Q: What chemical problem does this site pose?

A: The target, the AcrEF/EnvCD operon repressor from Enterobacterales, is a TetR-family regulator whose helices mix leucines and isoleucines with lysines, arginines and glutamates. A binder must cover greasy surface without leaving nearby charges stranded. Every structure here is modelled, and every verdict on binding is a prediction from a computed interface score, not a measurement.

Q: The target sequence is: MWLQQPSLRELIQEHLTAGLEHDPFQQLREKLIVGLQYIAKIPRQQALLKILYHKCEFNDEDAGRGVIREKMGFNPQTLREVLQACQQQGCVANNLDLDVVMIIINGAFSGIVQNWLMNMAGYDLYKQAPALVDNVLRMFMPDENITKLIHQNE

The starting design, a 63-residue minibinder with two helices at the interface, is: SKEPLIKPLKSILIIIYILMIELEQIKKSNGGNSEEIEEYMEMLEDPQDFVMEILFELKKEQQ

In silico complex, binder last:
Amino acid sequence: MWLQQPSLRELIQEHLTAGLEHDPFQQLREKLIVGLQYIAKIPRQQALLKILYHKCEFNDEDAGRGVIREKMGFNPQTLREVLQACQQQGCVANNLDLDVVMIIINGAFSGIVQNWLMNMAGYDLYKQAPALVDNVLRMFMPDENITKLIHQNE
Amino acid sequence: SKEPLIKPLKSILIIIYILMIELEQIKKSNGGNSEEIEEYMEMLEDPQDFVMEILFELKKEQQ
């Protein structure tokens, strides 16, 4: 049974490649929405994240601490590839430093999840996920006002 | 001594968590073979539970 299935790595890579060829911005948007909605629905993942967020103590000079924080919620290699494709299509502004973009995405969604886990009755994370993602991603889009101004001068 | 175990175990949990999210995204995005995806997700549950239980016990000892 196990030996007859595609490897987990191959499955994930095929999905990434297909998304990048068709609509990388939509893939990024859907990846973030589904991630939040999965957390909102699955108690096992909620319990896991509570362990990782609420009881996490970091030692000073711990070389691995930064890696753990950067990996929370997203695979860094995959996220960078999708963001690069979004810049090439013009859906993410070309002048942005993607290291900064990744820090903001990880911080914003880590904060959203941590806040929700502290007060799950106060928030409907499942229903709010699309709006949360769209508002965060708006920070990285090209400026529509500059485009409109340029068009008016032609 | 306890701290050297906590960091590697948290790293394992993060990896499993990312894999579970990736599998969920694939399942929802294209309607692929959801039985195969669910089998992968089920195989990850036992390691996930095992590591969480160890971390829970280690944190009790830290108090």

Each step changes the parent, the best design so far. What comes of Lys10→Phe + Ile26→Phe + Glu39→Ser + Lys59→Tyr?

A: It is inferior by the score. In the parent, Lys10 lies against target Leu52 and Cys56, Ile26 meets target Leu11, Ile12 and His15, and Lys59 hydrogen-bonds to the backbone of target Lys55. Glu39 has no regular partner. The variant cannot be placed reliably; the new rings may fit poorly, but none can be singled out.

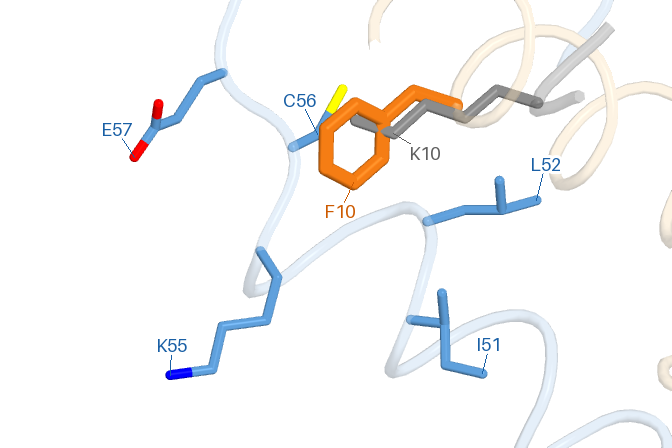
Lys10→Phe is overlaid on the parent's pose near target Leu52 and Cys56, with the old side chain gray, the new one orange and target residues blue. Dashes in these pictures mark polar contacts in a single prediction; the text counts only contacts that most of the models share.

Q: And Ile14→His + Ile21→Met + Leu23→Val + Tyr40→Phe?

A: This too is inferior by the score, with an uncertain pose. Ile14, Ile21 and Leu23 rest on target Ile68, Tyr38 and Leu8 respectively, while Tyr40 hydrogen-bonds to the backbone of target Pro6. Phenylalanine cannot make that bond, and the other replacements may loosen the packing.

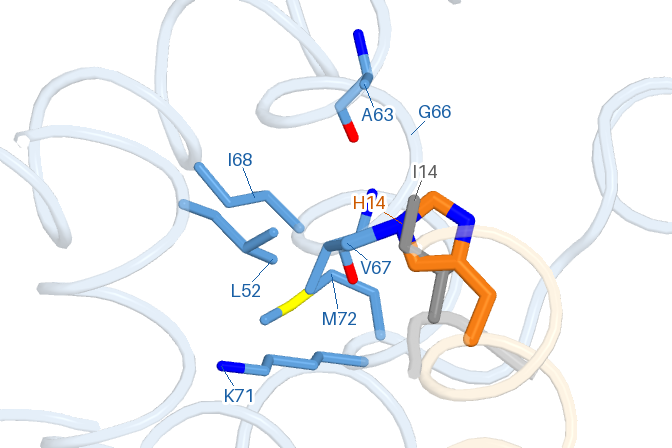
Ile14→His is shown with target Leu52, Ile68 and Met72.

Q: What about Lys10→Tyr + Ser11→Val + Ile26→Leu + Lys28→Ile?

A: By the score it is inferior, so the start remains the parent. Lys10 and Ile26 change again, along with Lys28, which touches target Val34, and Ser11, which has no steady contact. No dependable pose emerges, so added hydrophobicity alone seems insufficient.

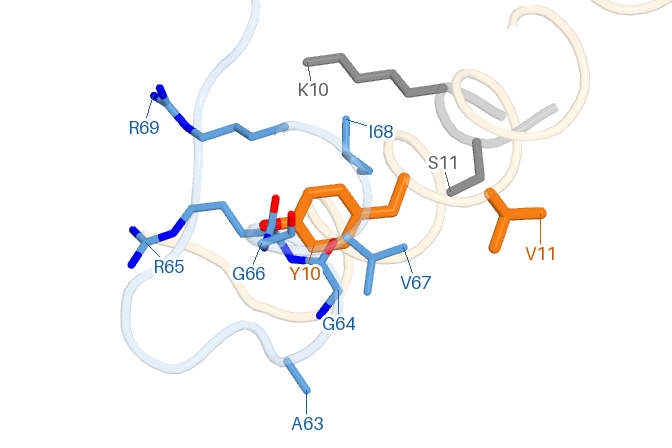
Lys10→Tyr + Ser11→Val is overlaid on the parent's pose beside target residues Ala63 to Arg69.

Q: How does Asp49→Gln + Lys59→Met fare?

A: It is superior by the score and becomes the parent. Asp49's salt bridge to target Arg44 gives way to a faint contact, and Met59 leans on target Glu57 where lysine bonded to target Lys55. Elsewhere, Ser29 gains a hydrogen bond to target Glu30, Ile37 reaches target Leu11, and Met52 meets target Arg44. The binder may settle better overall, though neither replacement can be credited separately.

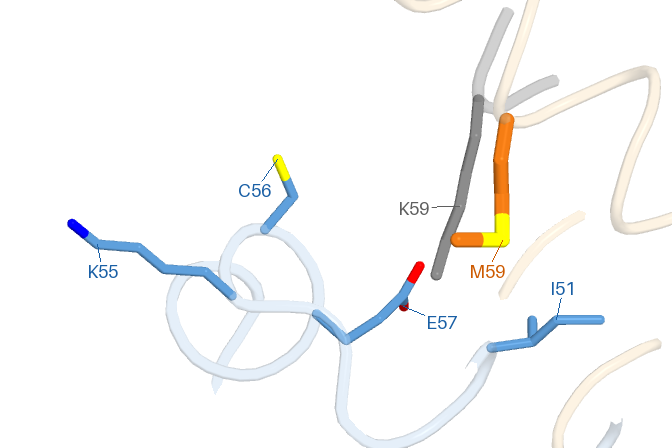
Lys59→Met is shown with target Ile51, Lys55, Cys56 and Glu57.

Q: What does Glu22→Leu do?

A: The result is far inferior by the score. Glu22, on the first helix, forms a salt bridge with target Lys31. Leucine cannot pair with that charge, and the pose becomes unreliable. Since nothing else changes, the acid appears to be an anchor.

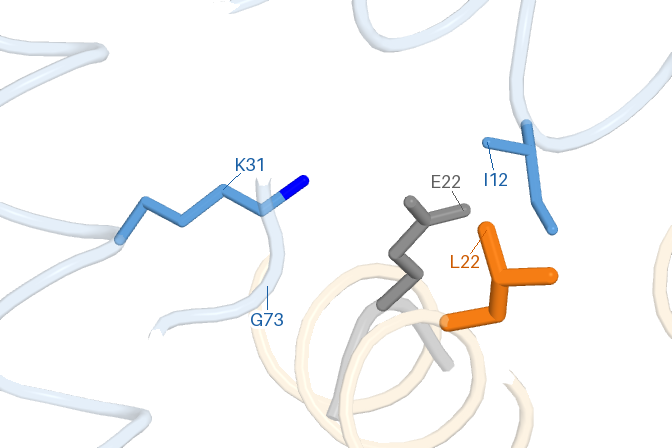
Glu22→Leu is overlaid on the parent's pose near target Ile12, Lys31 and Gly73.

Q: Take Tyr17→Glu + Ile18→Glu + Met52→Asp.

A: That is far inferior by the score, with no clear placement. Tyr17 nestles against target Ile39, Leu48 and Leu49, Met52 covers target Arg44, Ala47 and Leu48, and Ile18 only grazes target Gly73. Burying acids against those leucines probably costs too much, since charges must give up their surrounding water.

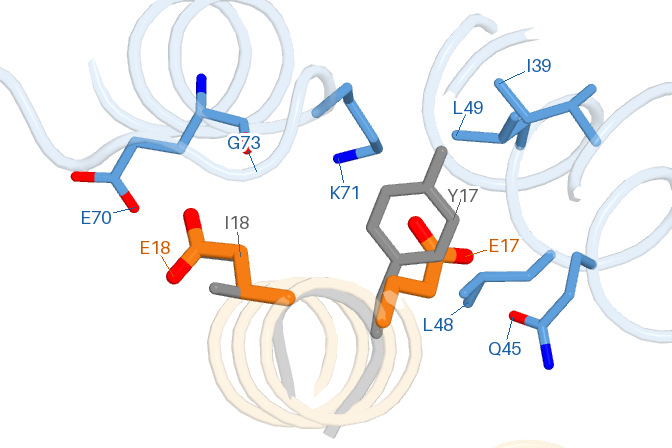
Tyr17→Glu + Ile18→Glu is overlaid on the parent's pose near target Leu48, Leu49 and Gly73.

Q: And Leu13→Met + Tyr17→Met + Ile18→Asn + Met52→Gln?

A: Again the variant is far inferior by the score. Leu13, Tyr17 and Met52 all touch target Leu48 in the parent. Flexible methionines and a polar glutamine may cover it less well, but the unresolved pose leaves that, and Asn18's part, unsettled.

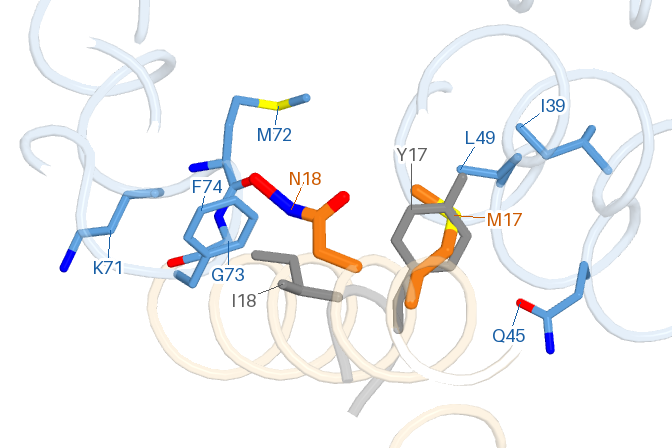
Tyr17→Met + Ile18→Asn is shown with target Ile39, Leu49 and Gly73.

Q: What happens with Lys10→Glu + Leu19→Met + Ile37→Asn?

A: The score rates it far inferior. Lys10 lies along target Leu52, Ile37 meets target Leu11, and Leu19 brushes target Leu8 and Ile12. The variant has no trustworthy pose. Glutamate might be repelled by nearby target Glu57 and Asp60, and asparagine is a poor partner for leucine.

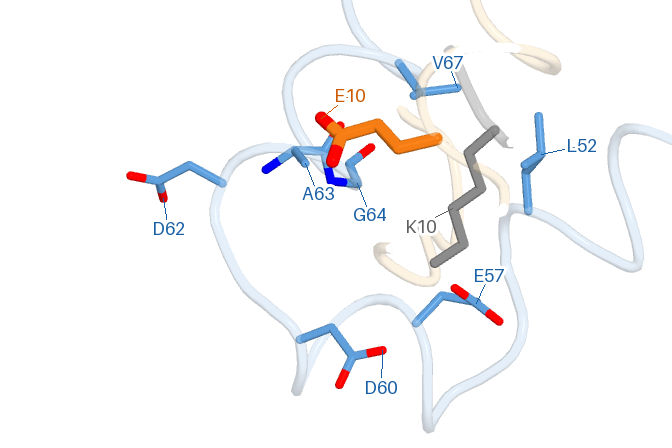
Lys10→Glu is overlaid on the parent's pose near target Leu52, Glu57 and Asp60.

Q: How about Leu23→Thr + Lys28→Arg + Gln48→Asn + Leu55→Lys?

A: It is far inferior by the score and cannot be positioned with confidence. Leu23 and Leu55 supply hydrophobic contacts to target Leu8 and Ile51, and both turn polar. Lys28 hydrogen-bonds to target Gln37, and Gln48 to target Arg44 and Gln45, which the shorter asparagine may not reach.

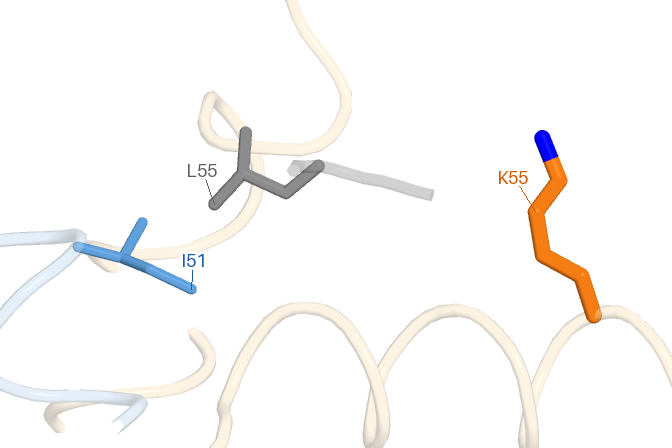
Leu55→Lys is overlaid on the parent's pose beside target Ile51.

Q: What does Tyr17→Leu do?

A: Superior by the score, it becomes the parent. Tyrosine touches target Ile39, Leu48 and Leu49, whereas leucine meets target Gln45 and Leu49. Binder Gln49 gains a hydrogen bond to target Arg44, and Ser29 loses its bond to target Glu30. This replacement acts alone, suggesting that a compact, branched hydrocarbon suits the recess better than a ring with a hydroxyl.

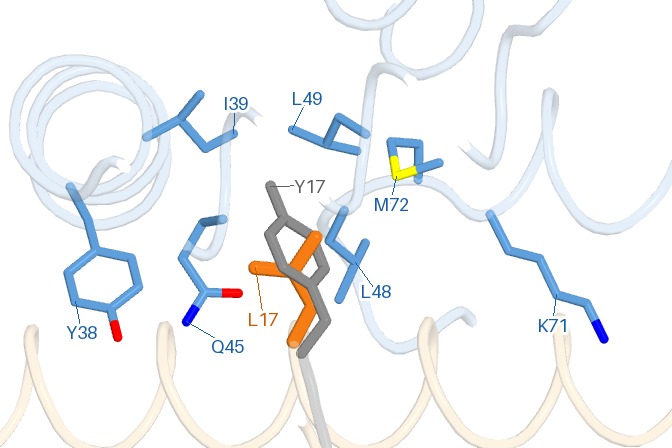
Tyr17→Leu is shown with target Ile39, Gln45, Leu48 and Leu49.

Q: And Lys7→Ile + Ile18→Leu + Glu39→Trp?

A: This one is far inferior by the score, its pose undetermined. Ile18 now rests on target Gly73 and Phe74, Lys7 skims target Asp60, and Glu39 still lacks a partner. These modest contacts do not explain so large a drop.

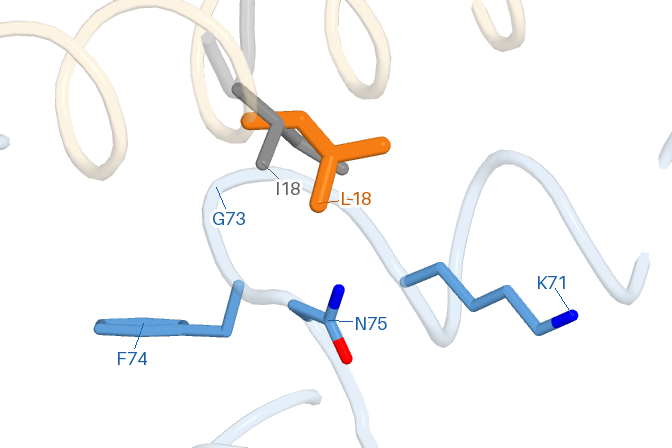
Ile18→Leu is overlaid on the parent's pose near target Gly73 and Phe74.

Q: What comes of Ile14→Phe + Ile18→Asp?

A: The pair is far inferior by the score. Ile14 sits against target Leu52 and Ile68, and Ile18 against the target loop at Gly73 and Phe74. Adding bulk and charge here leaves no convincing pose, and the contacts do not reveal why.

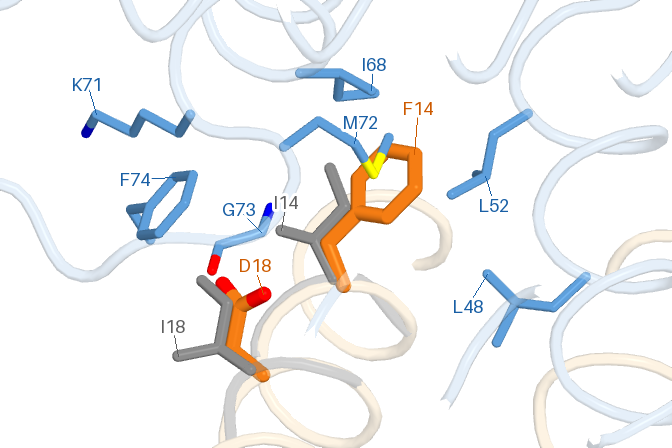
Ile14→Phe + Ile18→Asp is overlaid on the parent's pose near target Leu52, Ile68 and Phe74.

Q: And Lys7→Glu + Ile26→Thr + Met52→Gln?

A: By the score it is far inferior, with the placement again in doubt. Threonine offers less nonpolar surface than Ile26 to target Leu11 and Ile12, glutamine makes Met52's spot on target Leu48 polar, and Glu7 puts an acid near target Asp60. Any of these could contribute.

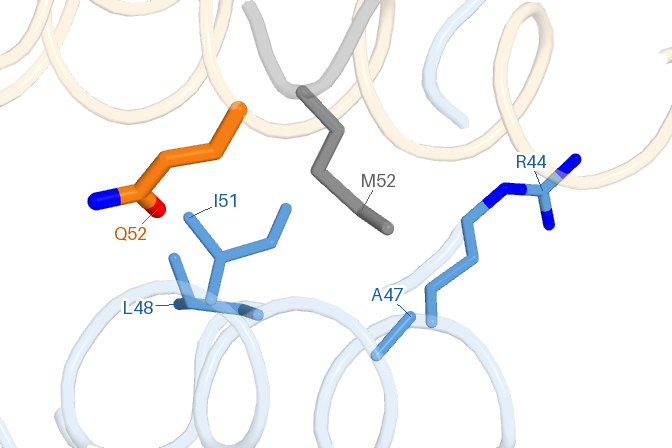
Met52→Gln is shown with target Arg44, Ala47, Leu48 and Ile51.

Q: What about Ile14→Phe + Ile18→Asp + Ile26→Met + Asp46→Lys?

A: It is superior by the score and takes over as parent. Phe14 keeps target Leu52 and trades target Ile68 for Tyr53 and the stretch from Glu70 to Gly73. Asp18 forms a salt bridge with target Lys31. Met26 retains isoleucine's partners, and position 46 makes no steady contact before or after. Binder Lys10 also gains a hydrogen bond to the backbone of target Leu52, Leu13 touches that leucine, and Ile21 reaches target Lys31.

Phe14 and Asp18 fare badly as a pair alone, so Met26, Lys46 or both make the difference, although their contacts do not show how.

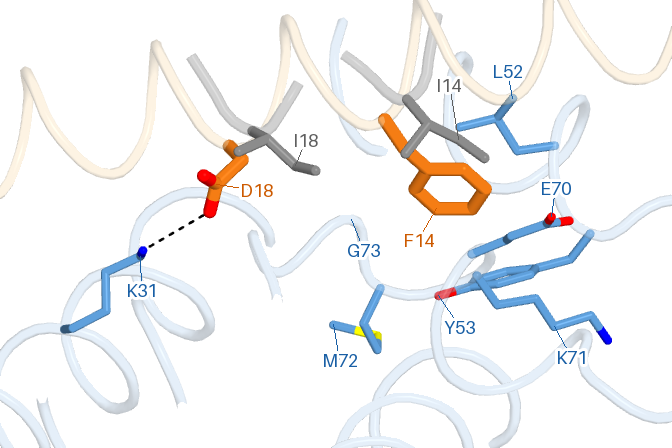
Ile14→Phe + Ile18→Asp is shown with target Lys31, Leu52, Tyr53 and Met72.

Q: How does Gln25→Leu + Ser29→Gln + Tyr40→Asn fare?

A: The score rates it superior, and it is the new parent. Leu25 gives up glutamine's hydrogen bond to the backbone of target Gln27 and lies against target Glu30, Lys31 and Val34. Where serine scarcely reaches target His15, the longer Gln29 hydrogen-bonds to target His15, Gln27 and Glu30. Asn40 keeps target Leu8 but loses Leu11, which binder Glu36 now touches. Leu17 gains target Leu48, while Met41 leaves target Tyr38. Plausibly Leu25 supplies packing while Gln29 takes over the polar work, but their effects are not separated.

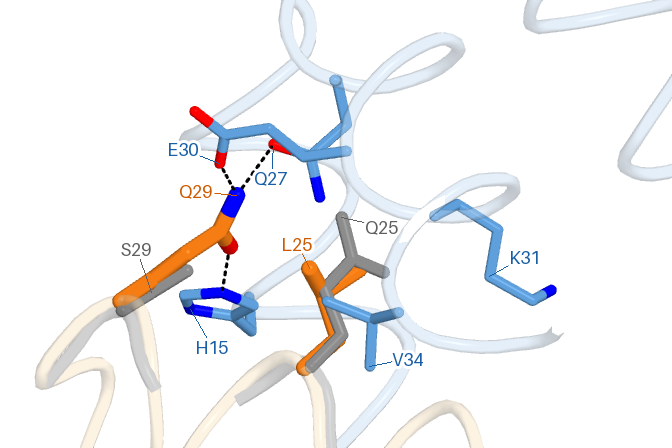
Gln25→Leu + Ser29→Gln is shown with target His15, Gln27, Glu30, Lys31 and Val34.

Q: What does Leu19→Val do?

A: It is about level by the score, so the parent stays. Leucine grazes target Leu8, Arg9 and Ile12, and valine still grazes Leu8 and Ile12. Phe14 picks up target Tyr53 and Met41 regains target Tyr38, without clear benefit. This peripheral position seems to tolerate trimming.

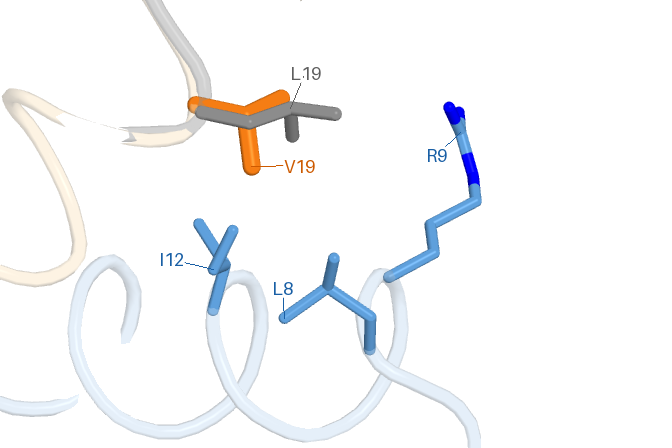
Leu19→Val is shown with target Leu8, Arg9 and Ile12.

Q: And Glu22→Gln + Glu45→Ile?

A: That is far inferior by the score, and no reliable pose remains. Neutral side chains cannot keep Glu22's salt bridge to target Lys31 or Glu45's to target Arg44. This agrees with the Glu22→Leu step, though the loss here cannot be divided between the two positions.

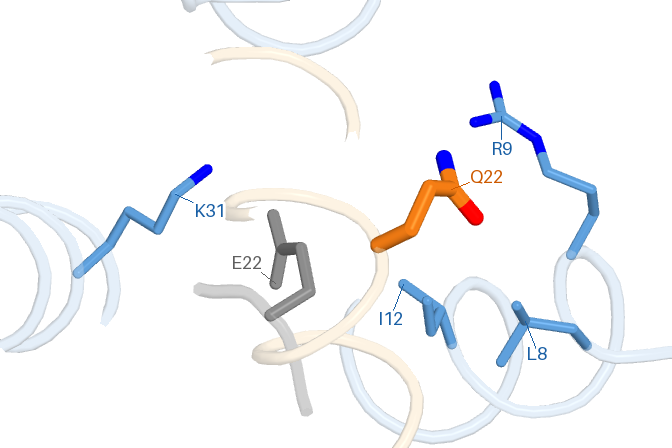
Glu22→Gln is overlaid on the parent's pose near target Ile12 and Lys31.

Q: Which design is best overall?

A: It is the parent carrying Ile14→Phe + Tyr17→Leu + Ile18→Asp + Gln25→Leu + Ile26→Met + Ser29→Gln + Tyr40→Asn + Asp46→Lys + Asp49→Gln + Lys59→Met. It is far superior to the start by the score, with a confidently predicted interface.

Its sequence is: SKEPLIKPLKSILFIILDLMIELELMKKQNGGNSEEIEENMEMLEKPQQFVMEILFELMKEQQ

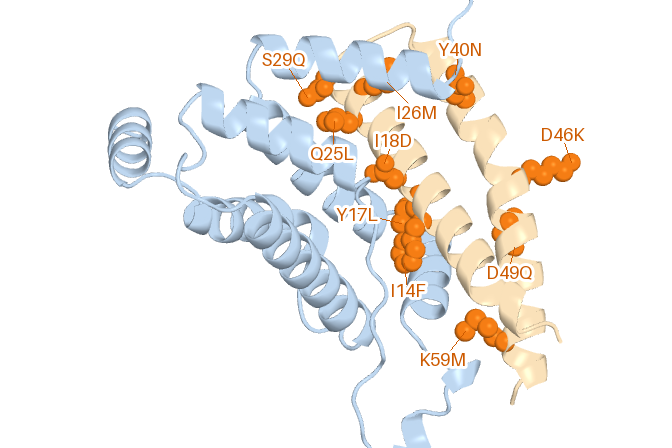
The whole final complex shows the target in pale blue and the binder in pale orange, with side chains that differ from the start as orange spheres.

Q: What does this target want from a binder?

A: The predictions favor hydrophobic packing bordered by well-placed polar groups. Binder Leu13, Phe14, Leu17, Met52 and Leu55 cover the region around target Leu48, Leu49, Ile51 and Leu52, with leucine preferred to tyrosine at 17. Met20, Ile21 and Leu25 cover target Val34 and Tyr38, while Leu23 and Met26 meet target Leu8, Leu11 and Ile12.

An acid at binder position 22, facing target Lys31, has the clearest support among the polar contacts. The best model adds Asp18 to that lysine, pairs Glu24 with target Lys41 and Glu45 with target Arg44, and uses Gln29 and Gln48 for hydrogen bonds.

The predictions argue against neutralizing Glu22 and, less directly, against polar side chains at binder positions 17, 23, 26, 52 and 55. They favor Phe14 and Asp18 only in company with Met26 and Lys46, so that combination is best kept together.